User: What is the target, and where does the binder sit?

Target: MKAHILRLIMFTAMLFAGTTVMQTHASNDNQEEVVRGLMSSWLAAYNTKDIDALMSLYSDKIYYANNGNNLVRDTQTIRQNYSHQFDSGSKTTIDFAEELITVGEKLAHIAGKYRVNIPQADGSKQNAYGRVLLIFEKQDEQWKLIVDFDNTGRDAALGPFND

Starting binder: SEEIEELKKKLADLLENGFDPKSEEDMKKLLEILGDYFGIDEDRVDEVMEKLKEEGFEDMSKEELVQFIVDNMPSQNFIWMAEILFAALR

Predicted complex (target, then binder):
């Protein structure tokens, strides 16, 4: 009777310990996949010109800094700028090549190079390039963009985009 | 919008007058039109023109020229500026 109860307790504890390790490891991999998914959602929203989907990623605590521009902390200004472009009939798309990702408990950042693809009337594409750092904060179990730093970088044109 | 139509009109007028992307004068006119539209100071436009001259912009490819301009003309909508430049420069 006591030996049977002890085996059950040890088995339960071993399952719990193994479950905890698997949950921690899977949770870390899941958090990286979640943050990469946010980057993919940003690209999808931009590439489909979905202003509401795009702006849903932004925190009201945003620190928005394009290369050489004044700091923007107002999500309505950011919305107006993207809306202005989208409403002009833009067909431009963005590709992103990840170079760095780090995910902590409350903060995550992703950085990399991007290529802007601008369709031309003759069916060709023209390109522009840059570099971006995105910082996300976990707010009420949701990751929100709190820093969007863009700077120019001609080295992005040297690779890794394959076309 | 009315601002977009005014921009298109100014660009069309520039292009109809025989725009030469290798001309310092014509390039300056293009940058001034963009500066007015994107709210960029005339002093910054002048600085970008001086940088273009130093780099030999007349020898740049269209992609190199557009990339240089957007790198040096700060705009919240640099991608949109690139779109406009590619349309204007053909």
């Amino acid at each position: 009777m006591k030996a049977h109860i002890l085996r059950l307790i040890m088995f339960t504890a071993m399952l719990f310990a193994g479950t905890t390790v698997m949950q921690t490891h899977a949770s870390n991999d899941n958090q990286e996949e979640v943050v990469r998914g946010l980057m993919s959602s940003w690209l999808a929203a931009y590439n489909t010109k979905d202003i509401d989907a795009l702006m849903s990623l932004y925190s009201d605590k945003i620190y928005y800094a394009n290369n050489g521009n004044n700091l923007v902390r107002d999500t309505q200004t950011i919305r107006q700028n993207y809306s202005h472009q989208f409403d002009s009939g833009s067909k431009t798309t963005i590709d992103f090549a990840e170079e760095l990702i780090t995910v902590g408990e409350k903060l995550a950042h992703i950085a990399g190079k991007y290529r802007v693809n601008i369709p031309q009337a003759d069916g060709s594409k023209q390109n522009a390039y840059g570099r971006v750092l995105l910082i996300f904060e976990k707010q009420d179990e949701q990751w929100k963009l709190i820093v969007d730093f863009d700077n120019t970088g001609r080295d992005a044109a040297l690779g890794p985009f394959n076309d | 919008s009315e601002e977009i139509e005014e921009l298109k009109k100014k660009l069309a007028d520039l292009l109809e007058n025989g725009f030469d992307p290798k001309s310092e004068e014509d390039m300056k006119k293009l940058l001034e039109i963009l500066g007015d539209y994107f709210g960029i100071d005339e002093d910054r436009v002048d600085e970008v023109m001086e940088k273009l001259k130093e780099e030999g912009f007349e020898d740049m490819s269209k992609e190199e020229l557009v990339q240089f301009i957007v790198d040096n003309m700060p705009s919240q909508n640099f991608i949109w500026m690139a779109e406009i430049l590619f349309a204007a420069l053909r």

Reply: It is a YybH family protein from Kordiimonas, possibly a single domain. The 90-residue minibinder meets a target helix carrying His84, Gln85 and Ser88, strands carrying Tyr114, Val116, Ile118 and Ala128, and the loop around Asn67. All structures and binding effects here are computed, not measured, and may be mistaken.

User: The first trial is F78W. Binder Phe78, in helix 5, rests against target Tyr114. Is the variant predicted to bind less well than the starting design?

Reply: No, better, and it becomes the running best. Trp78 hydrogen-bonds to target Tyr114 and also reaches Asn67, Val116, Ala128, Tyr129, Gly130 and Thr152. The larger ring probably fills space that phenylalanine leaves empty.

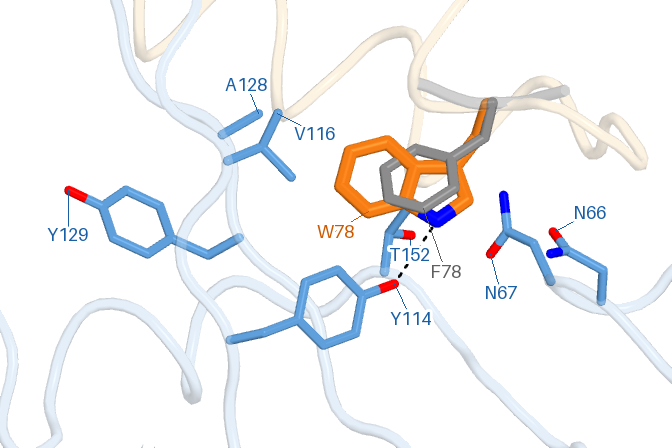
F78W near target Asn67, Tyr114 and Ala128, with the old side chain gray, the new one orange and target residues blue. Here and below, any dashes link polar atoms that lie close in one sampled model; the discussion ignores those that don't recur across predictions.

User: In I4V+F86L, binder Ile4 in helix 1 touches target His84, and Phe86 in helix 5 touches Ile118, Gln126 and Asn127. Does this reduce predicted affinity?

Reply: No, it seems steady, so the running best stands. Val4 still meets target His84, and Leu86 loses only Asn127. Smaller hydrophobic side chains apparently cover enough of both patches.

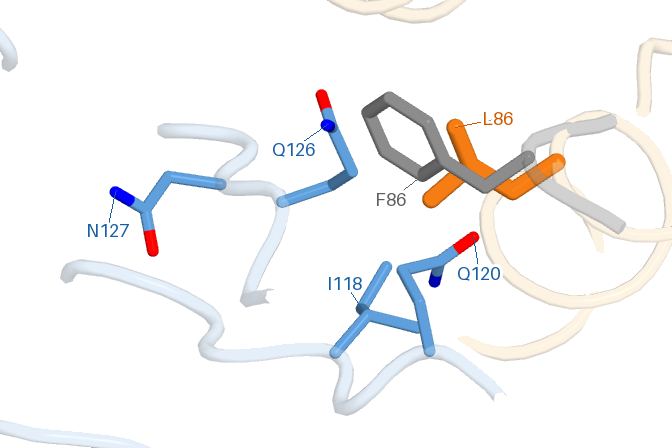
F86L near target Ile118, Gln126 and Asn127.

User: Binder Glu64, in helix 4, has no lasting target contact. Does E64K weaken modelled binding?

Reply: No, it looks unaffected, and the mutation is not kept. Lys64 finds no stable partner either, which may be why reversing the charge matters little.

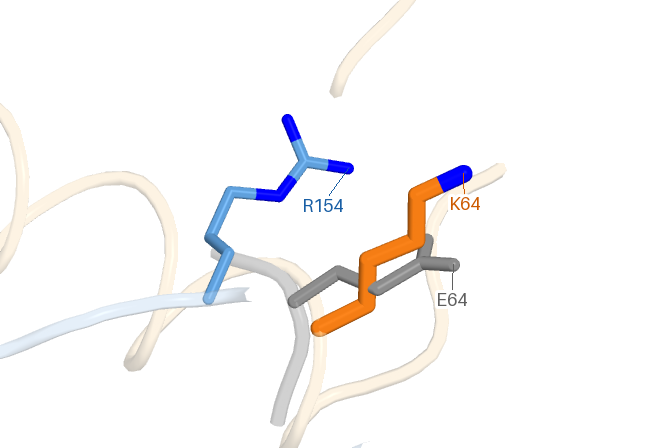
E64K near target Arg154.

User: With V70M+W78F, binder Val70 in helix 4 touches target Thr152 and bonds to Asn67 through its backbone, while Trp78 has its broad contact around Tyr114. Is this expected to bind less well than the running best?

Reply: Yes, less well, and its placement is too uncertain to read contacts. Undoing the helpful tryptophan is a plausible cause, though Met70 may contribute.

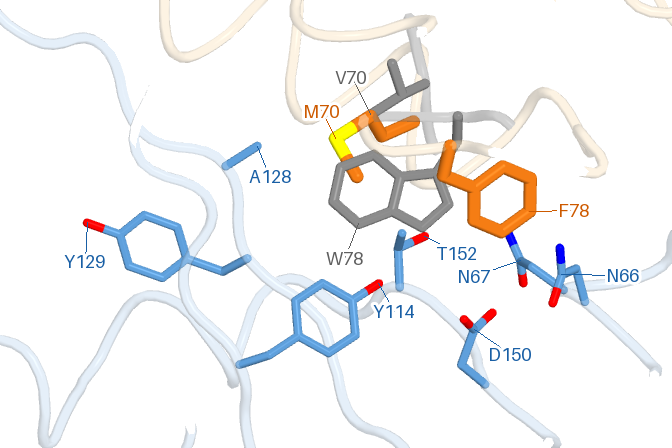
W78F and V70M near target Asn67, Tyr114 and Thr152.

User: In E64P+D71A+E83N, binder Glu64 has no regular partner, and Asp71 in helix 4 hydrogen-bonds to target Thr152 and the Gly153 backbone. Glu83 in helix 5 hydrogen-bonds to Gln85, Ser90 and Thr92 and touches Ile118. Does computed affinity fall?

Reply: Yes, it seems to decrease, and no reliable binding arrangement emerges. Proline may disturb the helix, alanine lacks a polar side chain, and asparagine may be too short for Glu83's partners. These effects cannot be separated.

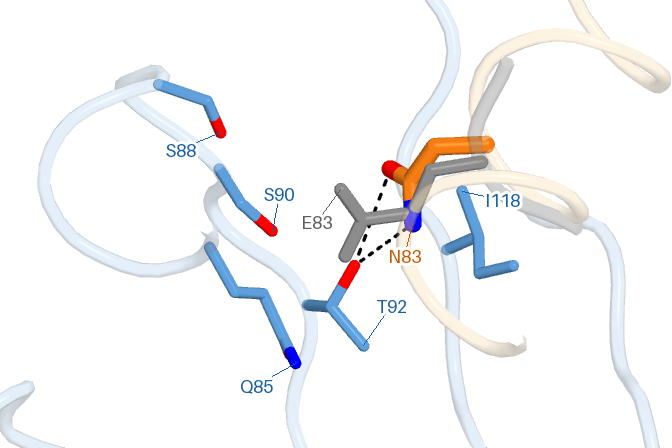
E83N near target Gln85, Ser90 and Thr92.

User: Does D71N alone, at the binder aspartate that bonds to target Thr152 and Gly153, weaken predicted binding?

Reply: No, it looks much the same, and Asp71 stays. Asn71 keeps only the Thr152 bond, suggesting that the charge and the Gly153 bond are both dispensable.

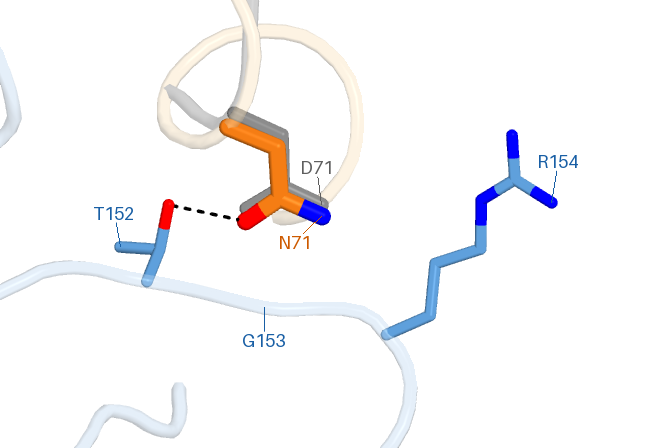
D71N near target Thr152, Gly153 and Arg154.

User: In E63A+E64Q+E83R, binder Glu63 in helix 4 bonds to the target Asn127 backbone, Glu64 has no fixed contact, and Glu83 bonds to Gln85, Ser90 and Thr92. Is the variant modelled to bind less well?

Reply: Yes, far less well, with no trustworthy placement. Arginine is bulky and donates hydrogen bonds where glutamate accepts them, so it may suit that polar cluster poorly. The other mutations could share the blame.

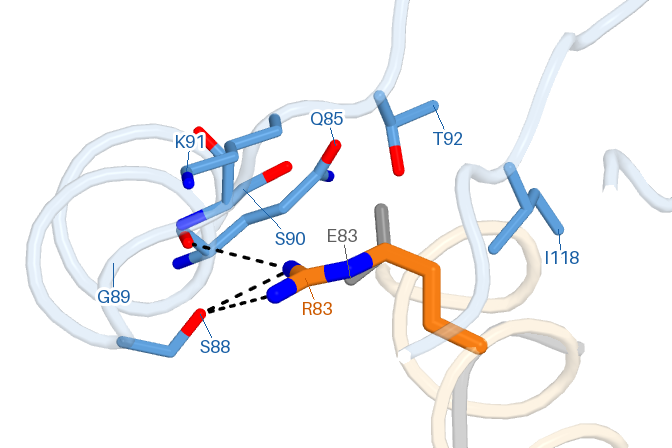
E83R near target Gln85, Ser90 and Thr92.

User: D71N+Q76L+E83G changes binder Asp71 and Glu83, with those same partners, plus loop residue Gln76, which touches target Asn69 and hydrogen-bonds with Asn66, Asn70 and Asn81. Does it reduce expected affinity?

Reply: Yes, sharply, and the modelled complex is unreliable. D71N is tolerated alone, so suspicion falls on Leu76 and Gly83. Neither offers side-chain hydrogen bonds, and glycine may also loosen helix 5.

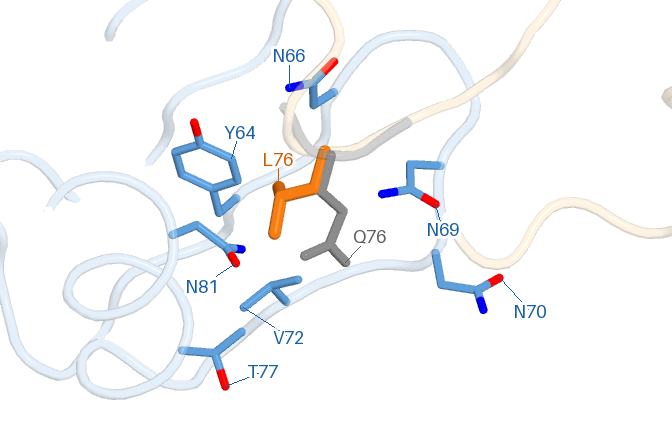
Q76L near target Asn66, Asn69, Asn70 and Asn81.

User: Binder Ala82, in helix 5, only grazes target Ile118 and Ala128. Does A82S weaken computed binding?

Reply: No, it looks unaffected, and the running best is unchanged. Ser82 is just as marginal, probably too short to engage this hydrophobic pair.

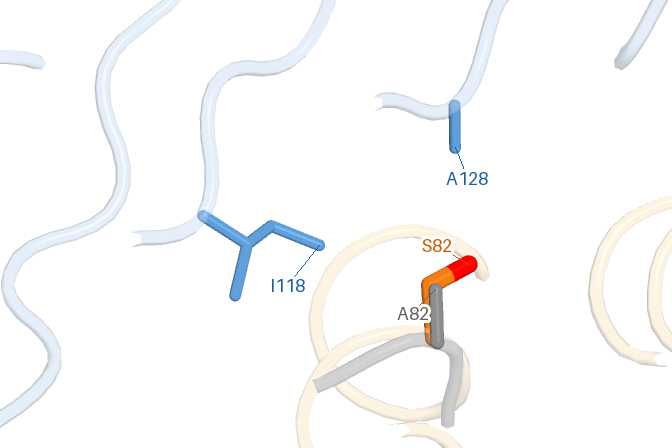
A82S near target Ile118 and Ala128.

User: E63I+E83I replaces binder Glu63, bonded to target Asn127, and Glu83, bonded to Gln85, Ser90 and Thr92. Is it predicted to bind less well than the running best?

Reply: Yes, much less well, and its position on the target is uncertain. Isoleucine cannot supply those side-chain bonds. Every variant replacing Glu83 fares poorly, which suggests it anchors the binder, although none changes it alone.

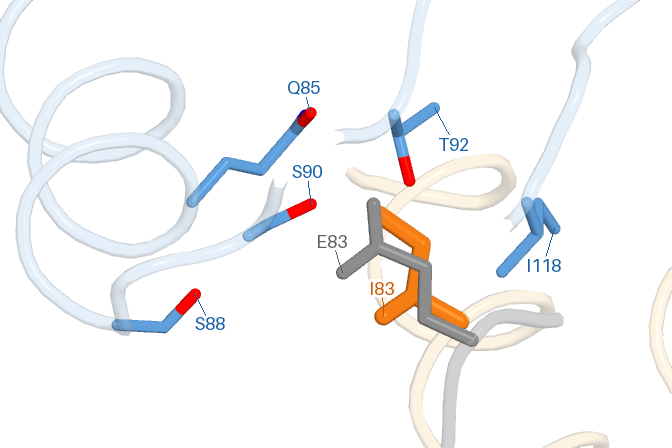
E83I near target Gln85, Ser90, Thr92 and Ile118.

User: In A82M+F86Y, binder Ala82 brushes target Ile118 and Ala128, while Phe86 lies against Ile118, Gln126 and Asn127. Does modelled affinity drop?

Reply: No, it seems to increase greatly, making this the running best. Met82 packs against target Ile118 and Ala128, plausibly filling a hydrophobic gap, and Tyr86 touches Ile118 and Gln126. Neither mutation can be credited alone. Binder Trp78 gains a bond to target Asp150, while binder Glu63 and Gln67 lose their bonds to the target backbone, so those appear expendable.

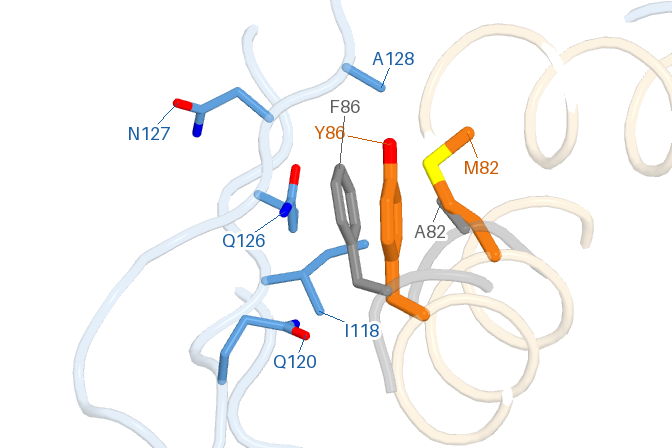
F86Y and A82M near target Ile118, Gln126 and Ala128.

User: Binder Ile4 now touches target His84 and Asp87, and Asp71 bonds to Asn67. Does I4S+D71E weaken predicted binding?

Reply: Yes, it does, so both are dropped. Ser4 hardly reaches target His84, and Glu71 merely skims Thr152. Lost hydrophobic cover on the histidine, the lost Asn67 bond, or both could be responsible.

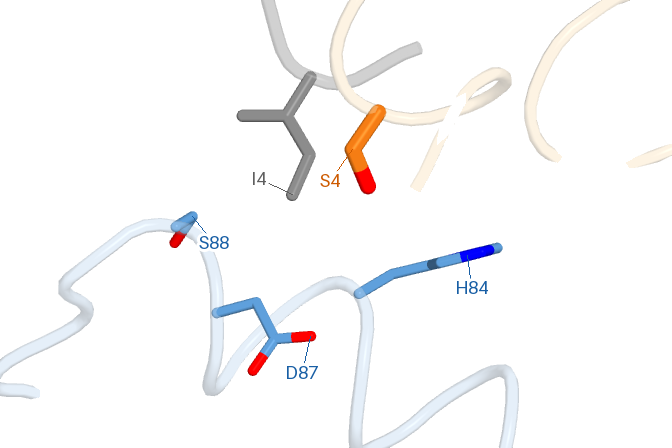
I4S near target His84, Asp87 and Ser88.

User: In I4V+Y37F+W80F, binder Ile4 touches target His84 and Asp87, Tyr37 in helix 2 grazes His84, and Trp80 in helix 5 rests on Gln85 and Ser88. Is the variant expected to bind less well?

Reply: No, better, and it becomes the running best. All three new side chains pack against target His84. Val4 and Phe80 also touch Ser88, and Phe80 retains Gln85. The smaller residues may fit more closely around this helix, but their separate shares are unknown.

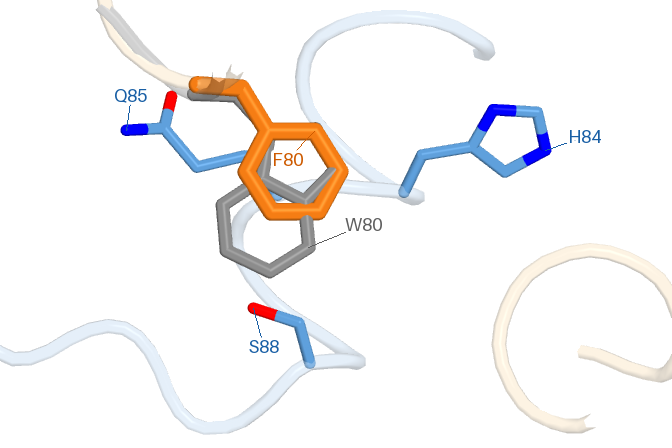
W80F near target His84, Gln85 and Ser88.

User: Binder Arg90, at the chain's end, lightly touches target Ala121 and Asp122. Does R90Q reduce computed affinity?

Reply: No, it seems steady, and Arg90 stays. Gln90 only brushes target Ala121, so any attraction between the arginine and Asp122 probably counts for little.

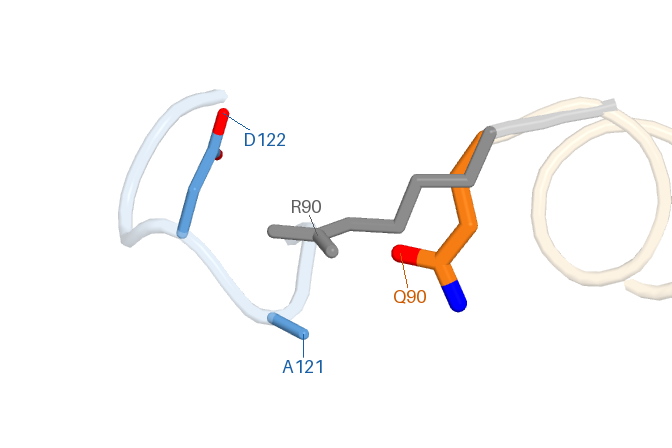
R90Q near target Ala121 and Asp122.

User: Binder Ile79, in helix 5, sits against target Val116. Does I79K weaken modelled binding?

Reply: Yes, it does, and Ile79 stays. Lys79 reaches target Tyr46 and Ile94 as well as Val116, but placing a charge among these largely hydrophobic neighbours probably costs more than the added contact returns.

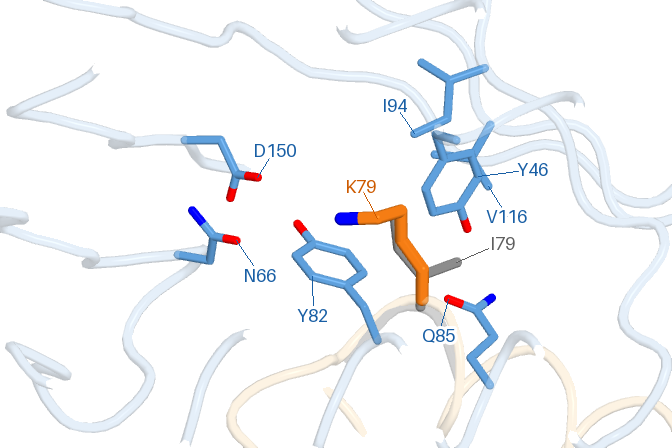
I79K near target Tyr46, Ile94 and Val116.

User: Binder Phe80 covers target His84, Gln85 and Ser88. Is F80I predicted to bind less well than the running best?

Reply: Yes, far less well. Ile80 retains only target Gln85, and binder Gln76 and Asn77 lose their bonds to target Asn81. A flat ring seems to span this helix surface as a branched side chain cannot.

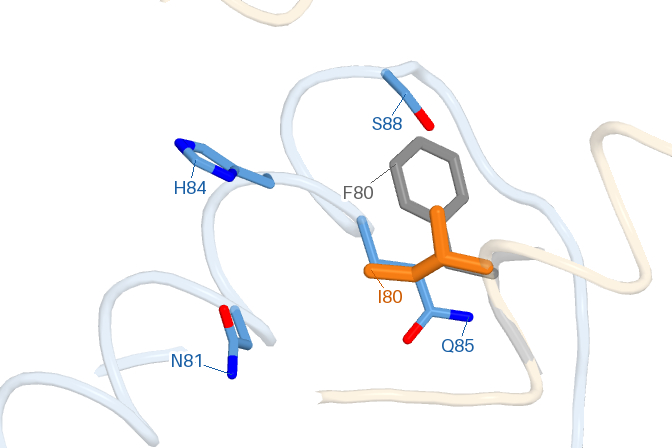
F80I near target Asn81, His84, Gln85 and Ser88.

User: In V4M+F37D, binder Val4 touches target His84 and Ser88, and Phe37 touches His84. Does expected affinity decrease?

Reply: No, it seems steady, so the running best stands. Met4 keeps both contacts, while Asp37 touches target His84 and hydrogen-bonds to it, perhaps compensating for the lost ring.

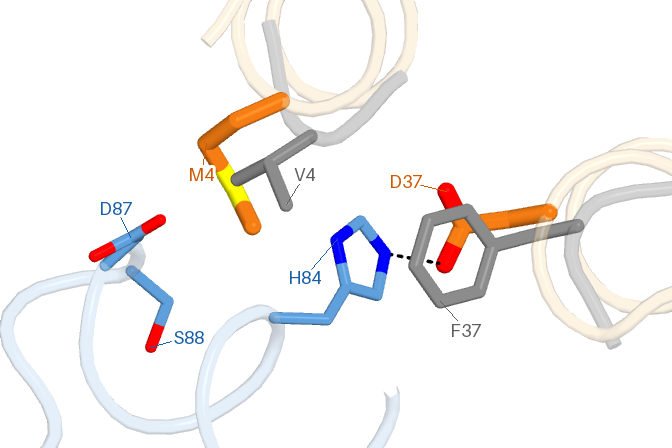
V4M and F37D near target His84, Asp87 and Ser88.

User: Which design is best overall?

Reply: The one carrying I4V+Y37F+F78W+W80F+A82M+F86Y. It is predicted to bind far better than the start, with a confidently modelled interface.

Final binder: SEEVEELKKKLADLLENGFDPKSEEDMKKLLEILGDFFGIDEDRVDEVMEKLKEEGFEDMSKEELVQFIVDNMPSQNWIFMMEILYAALR

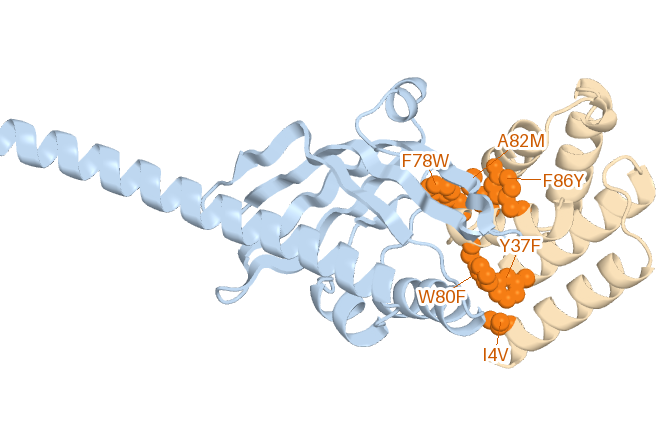
The whole final complex, with the target pale blue, the binder pale orange and side chains that differ from the start as orange spheres.

User: What does this target want from a binder?

Reply: The predictions favor an interface carried by binder helix 5. They favor tryptophan at 78 against target Tyr114 and Ala128, a hydrophobic residue at 79 against Val116, and an aromatic ring at 80 across His84, Gln85 and Ser88. Met82 against target Ile118 and Ala128 is favored together with Tyr86 against Gln126. Glu83 appears worth keeping for its bonds to target Gln85, Ser90 and Thr92, as does the polar binder loop from Ser75 to Asn77.

Near target His84, binder position 4 accepts several hydrophobic side chains, and 37 accepts a ring or, alongside Met4, aspartate. Binder positions 64 and 90 tolerate the polar swaps tried alone. The predictions argue against lysine at 79 and isoleucine at 80 and, less directly, against replacing Glu83 or combining Ser4 with Glu71.